Changing a minibinder against a bacterial YciI family protein

The target is a YciI family protein from bacteria, with this sequence: MFILISEYLKPVDEVDRFYAQHAAFLAKHYGSGRVLGSGRRNPPSGGIILAKGESRREIEEIFREDPFVMNDCARYSIFEFNPNPPPRRQPQLDDWLNAPVSGDEGGQSKGANDGDR

The starting minibinder is: SKLEELRRRLIEGVKEIFKKYGFSEEKARKAAESFADFPVDRVAAGEFDRLVAKEAARDAFIVVANELPKEDIDEIFKELVKVGVRIYKEIYGN

Folding the sequences together gives this model.
């Protein structure tokens, strides 16, 4: 399990130019089950993302494509940890951890004729 | 109540935006319902700002993530945030 902590590298007004694209990026990873949760830090200096993956390298490769990273608006520090076994974790966490990451394999089609997208 | 009016108007306004971009009635409605949940909760706690509307737009995007047209992402998101803020201001005078 991974915790990704981002730091904004630019003023919030400049980061916000890419917020829609970042939201769409996260939405795909929420839909696949990759991301459990996310939120803006308090104070608002960046964000936090909870994700699953098989390795740190996999997570690094995925989140390199975050529009915030691609546009030099933020960078991630990535922390891996092993959640304690029950009863020191909720069953819902186990359900998410044990579910496979779905995506193109869960869908009925990919790429072709998904409109002008 | 104002909260019920807020929820109803957010769902209708957001649904019309998604339908404009070619989403089916069912997908547009589900995304609009997802949009409305967070602002209604935050307003019930006495809190609303532009960030609440942006988070709501993200919740709508989760529902339609695999169908979002890349060329329209920025404009859809902008319209969602605008409609959220406008409806809030019309009901609460802010």

All structures and outcomes described here are computed predictions, not measurements.

The first step is K54P, and predicted binding is weaker. The binder's Lys54, in helix 3, forms a salt bridge with target Asp16 and rests against Tyr19; with proline, the model cannot place the binder reliably. Proline lacks a backbone NH, so it probably disturbs the helix as well as removing the side chain's reach.

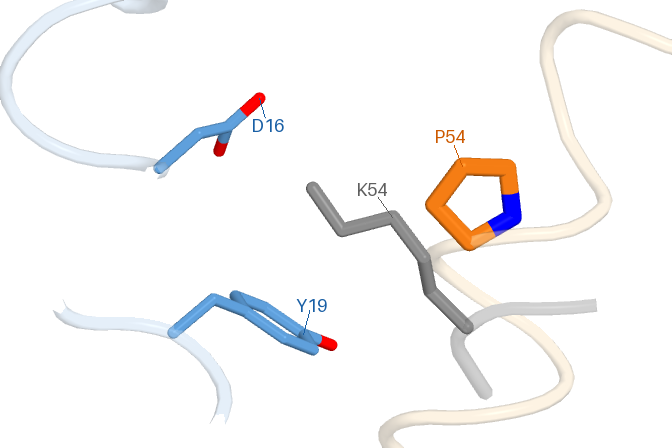
K54P laid onto the earlier pose near target Asp16 and Tyr19, with the old side chain gray, the new one orange and target residues blue. Each close-up shows one of several predicted models, with close polar atoms joined by dashes; the text counts only contacts that most of the models share.

With L51Y+K54L+D74S, predicted binding is about the same, so the starting design remains the incumbent. Tyr51 only grazes target Arg40, as leucine did. Leu54 gives up the salt bridge and hardly reaches target Tyr19, while Ser74, in helix 4, keeps aspartate's hydrogen bond to target Gln21. The binder shifts, bringing its Ile73 against Gln21 and taking its Arg58 off target Ala23. Gains and losses may be cancelling.

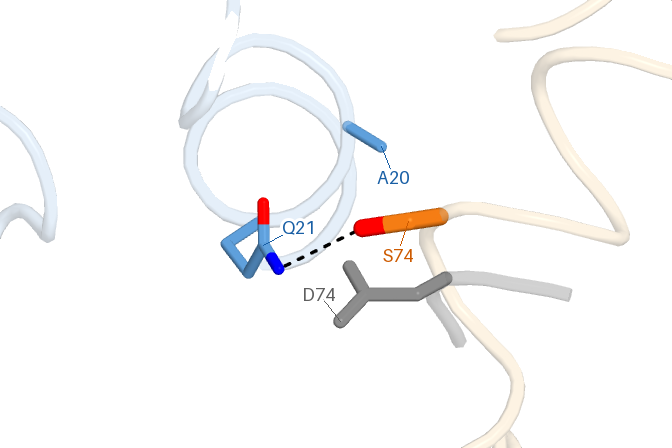
D74S beside target Ala20 and Gln21.

I62K is predicted to bind worse. Ile62, in the binder's helix 3, sits against target Ala27 and Tyr30, and the lysine variant finds no dependable pose. A methyl group and an aromatic ring suit a branched hydrocarbon, and probably offer little compensation for burying a charge.

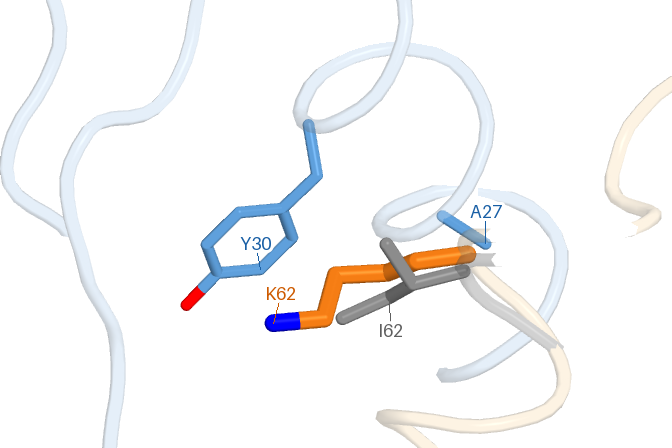
I62K beside target Ala27 and Tyr30.

R50I leaves predicted binding essentially unchanged and is not kept. Neither side chain at this helix 3 position makes steady contact with the target. The pose moves and binder Ile73 meets target Gln21, to no evident benefit.

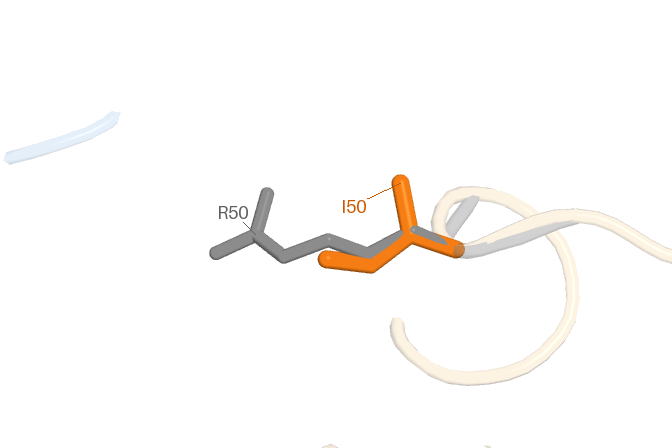
R50I, with the old binder laid onto the new pose and no target residue close enough to draw.

Next comes F77Y, for which predicted binding is weaker. Phe77, in the binder's helix 4, lies against target Tyr19 and Ala20, whereas the tyrosine variant has no convincing placement. The only addition is a hydroxyl, which suggests a site with little room or no good partner for a polar group.

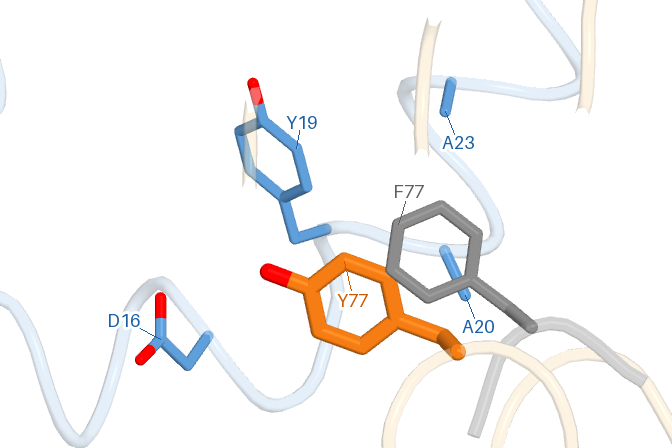
F77Y among target Asp16, Tyr19, Ala20 and Ala23.

The combination K54R+E67V+P69E is predicted to bind worse. It replaces the lysine that pairs with target Asp16, along with two binder loop residues that have no steady target contact. The resulting pose is too uncertain to read, and this step alone cannot apportion the loss.

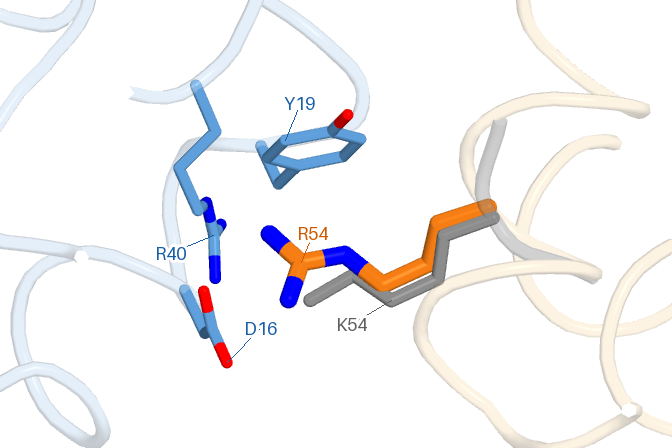
K54R laid onto the earlier pose near target Asp16, Tyr19 and Arg40.

K54Q makes no real difference to predicted binding, and the incumbent stands. Glutamine loses the salt bridge to target Asp16 but still leans on Tyr19. The charge pair therefore looks dispensable, as the leucine variant also hinted.

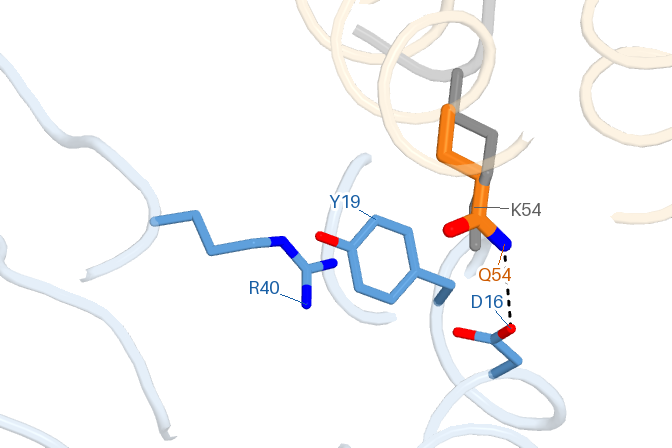
K54Q near target Asp16, Tyr19 and Arg40.

With K54R alone, predicted binding is stronger, and this design becomes the incumbent. Arginine keeps the contact with target Tyr19, although it shows no salt bridge to Asp16 here and comes near the like charge of target Arg40. Those contacts do not explain the gain; possibly the flat guanidinium group suits the tyrosine ring. The earlier triple's loss now points to its loop changes, at least in combination with arginine.

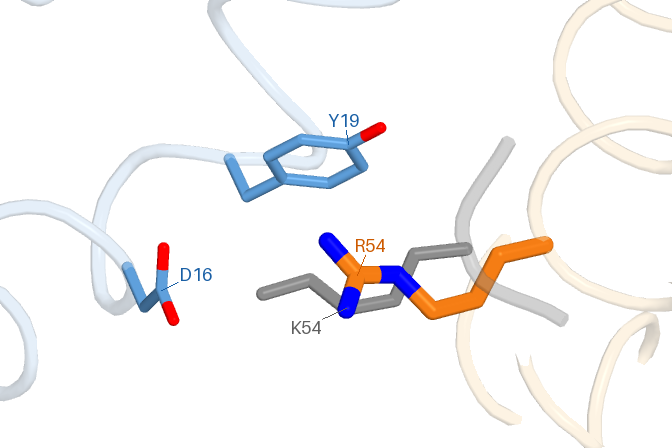
K54R beside target Asp16 and Tyr19.

F77E is predicted to bind far worse. The binder's ring against target Tyr19 and Ala20 gives way to a carboxylate, and no reliable pose remains. The likely cost is twofold: lost nonpolar surface, and a charge that would have to shed water to enter the site.

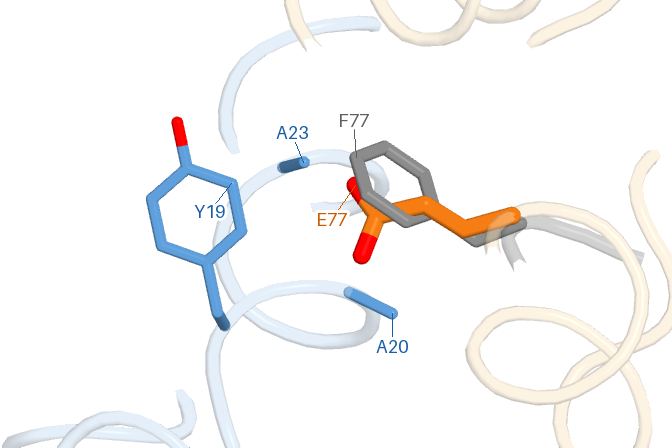
F77E laid onto the earlier pose near target Tyr19, Ala20 and Ala23.

F77Y returns, now on the Arg54 incumbent, and predicted binding is much weaker. Again phenylalanine's contacts with target Tyr19 and Ala20 are exchanged for an uncertain placement. Arginine at binder position 54 does not make the hydroxyl acceptable.

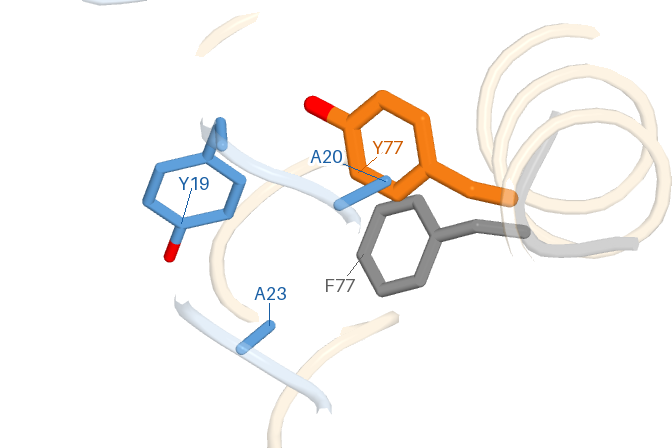
F77Y near target Tyr19, Ala20 and Ala23.

For R54Q+F61L+I73M, predicted binding is also far weaker. In the incumbent, Arg54 rests on target Tyr19, Phe61 in helix 3 covers target Ala23 and Ala24, and Ile73 in helix 4 meets target Ala20, Gln21 and Ala24. The variant cannot be placed with confidence. Glutamine undoes the arginine gain, and the other two changes plausibly spoil the fit over the alanines, but their shares cannot be separated.

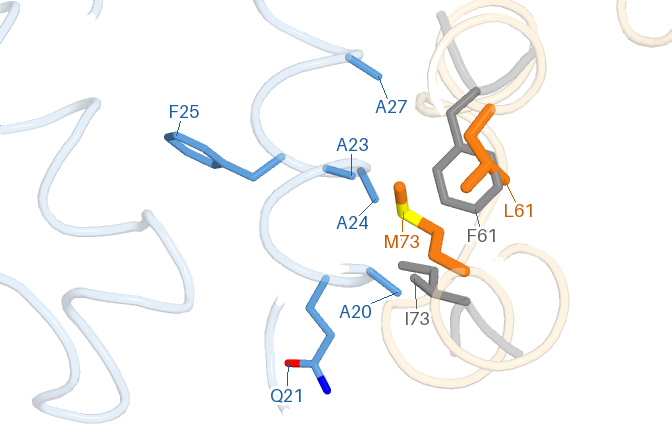
I73M and F61L laid onto the earlier pose near target Ala20, Gln21, Ala23, Ala24, Phe25 and Ala27.

R58L is predicted to bind better and is carried forward. Arg58, in the binder's helix 3, hydrogen-bonds to target Tyr19 and lies against both that residue and Ala23. Leucine instead nestles against target Ala23, Leu26 and Ala27. Binder Phe77 also reaches Ala23, while binder Ala65 loses touch with target Lys28. A compact hydrocarbon seems to suit this nonpolar helix face well enough to outweigh the lost hydrogen bond.

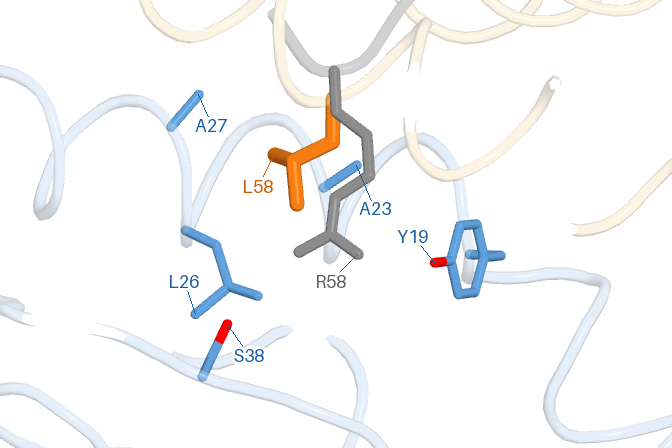
R58L among target Tyr19, Ala23, Leu26, Ala27 and Ser38.

D74N gives weaker predicted binding. In this incumbent, Asp74 only brushes target Ala20 and Gln21, and asparagine does the same. The contacts offer no explanation, and since serine was tolerated in an earlier combination, a strict need for negative charge cannot be assumed.

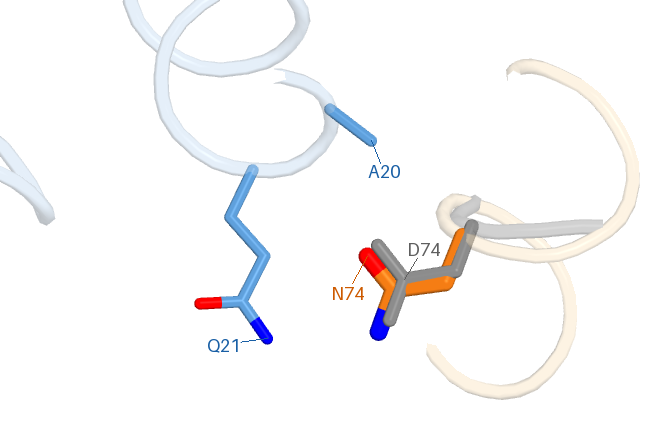
D74N beside target Ala20 and Gln21.

With E55D+P69K+D72E, predicted binding is stronger, and all three changes enter the incumbent. Asp55, in helix 3, skims target Tyr19 just as glutamate did. Binder positions 69 and 72 previously had no steady contact, but now engage the target's C-terminal tail. Lys69, in the loop, lies against Asp114 and Arg117, despite sharing the latter's charge, and Glu72, in helix 4, forms a salt bridge with Arg117, perhaps thanks to its extra methylene.

Elsewhere on the binder, the Tyr21 backbone hydrogen-bonds to target Arg117, Phe23 presses against that same arginine, and Ala65 regains target Lys28. The new grip on the tail is a plausible source of the gain, though no single change can be credited.

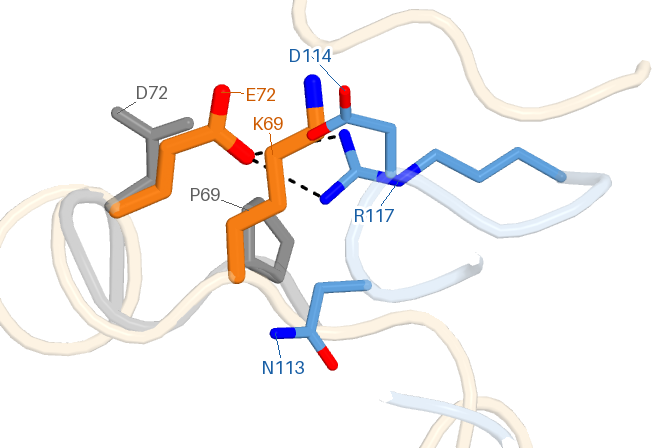
P69K and D72E near target Asn113, Asp114 and Arg117, with the old binder laid onto the new pose.

Predicted binding holds about level with L51Q, which is not kept. Glutamine at this helix 3 position settles against target Arg40, which leucine scarcely touched. As with the earlier tyrosine, there is no sign that the position matters much.

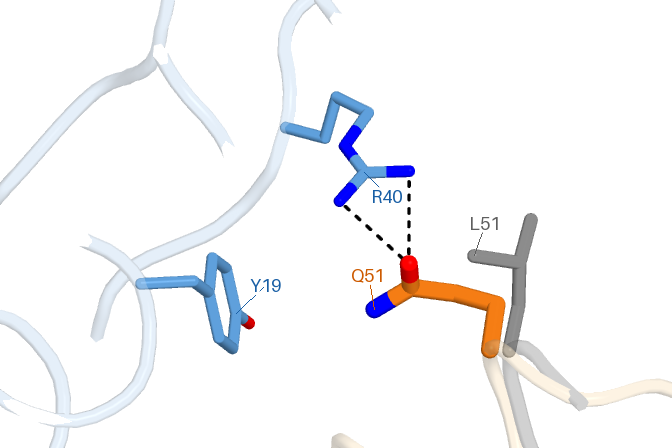
L51Q near target Tyr19 and Arg40.

P39V+F61Y+F77Y is predicted to bind worse. Position 39, in the binder's helix 2, has no steady target contact either way. Tyr61 retains phenylalanine's contacts with target Ala23 and Ala24, while Tyr77 keeps target Tyr19 and Ala20 but loses Ala23. F77Y has twice been unfavorable alone and is the natural suspect, though the other changes are not cleared.

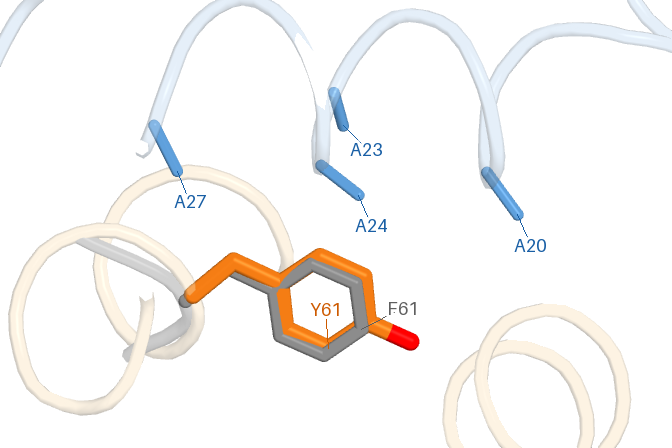
F61Y beside target Ala20, Ala23, Ala24 and Ala27.

E72W weakens predicted binding. The salt bridge from binder Glu72 to target Arg117 disappears, and tryptophan finds no steady partner. As the pose shifts, binder Tyr21 and Phe23 also lose Arg117 and binder Ala65 leaves target Lys28; Ile73 gains only a contact with target Gln21. The glutamate appears to hold the arginine where other residues can reach it.

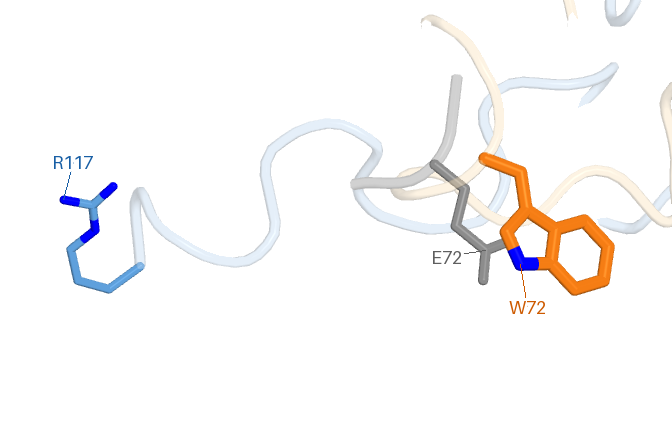
E72W beside target Arg117.

With F23E, the design is predicted to bind worse. The binder's loop residue Phe23 rests on target Arg117, but glutamate makes no lasting contact despite its complementary charge. The backbone hydrogen bonds from binder Tyr21 and Glu67 to Arg117 go too, as does the contact between binder Ala65 and target Lys28. The ring probably gives the arginine a surface to lie on, which a second acid cannot replace.

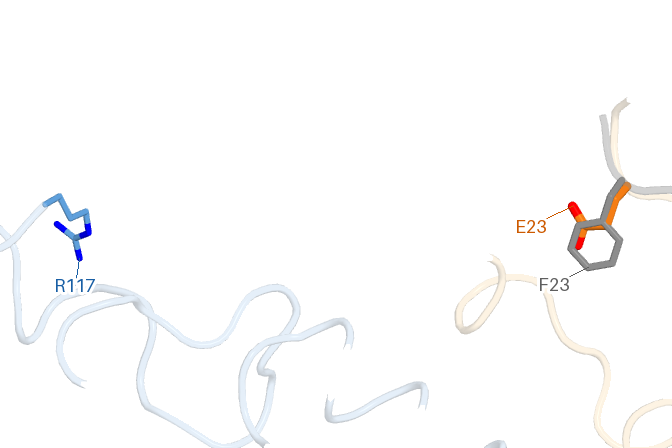
F23E beside target Arg117.

The best design overall carries K54R+E55D+R58L+P69K+D72E. It is predicted to bind far better than the start, with a confidently modelled interface in which binder Arg54 does form a salt bridge with target Asp16. Its sequence is: SKLEELRRRLIEGVKEIFKKYGFSEEKARKAAESFADFPVDRVAAGEFDRLVARDAALDAFIVVANELKKEEIDEIFKELVKVGVRIYKEIYGN

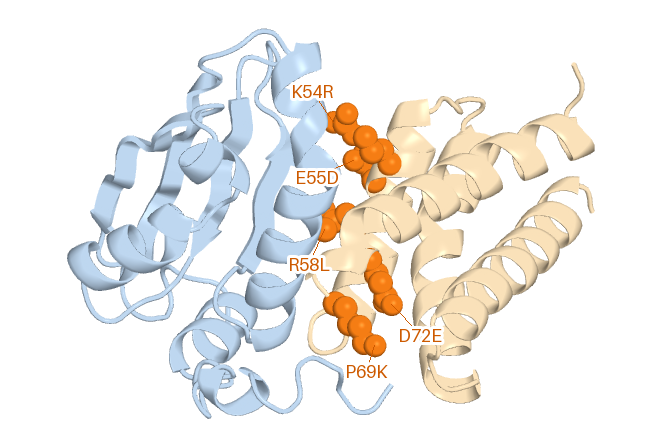
The whole final complex, with the target pale blue, the binder pale orange and side chains that differ from the start as orange spheres.

The predictions favor a nonpolar binder surface over the target's alanine-rich helix. On the binder, that means leucine at 58 against Ala23 and Ala27, phenylalanine at 61 over Ala23 and Ala24, isoleucine at 62 against Ala27 and Tyr30, isoleucine at 73 on Ala20 and Ala24, and phenylalanine at 77 on Tyr19, Ala20 and Ala23. Positions 61 and 73 were never changed alone, so their preferences are less certain. At the rim, arginine does best at binder position 54, beside target Tyr19 and Asp16, and aspartate at 74, by target Gln21, beats asparagine. Binder positions 50 and 51 appear permissive.

The predictions also favor enclosing target Arg117 with an acid at binder position 72, an aromatic ring at 23 and backbone hydrogen bonds from 21 and 67, with Lys69 alongside. That glycine-rich target tail may be mobile, so these contacts deserve some caution. The changes the predictions disfavor are proline at binder position 54, lysine at 62, a hydroxyl or acid at 77, and replacements at 23 or 72 that release Arg117.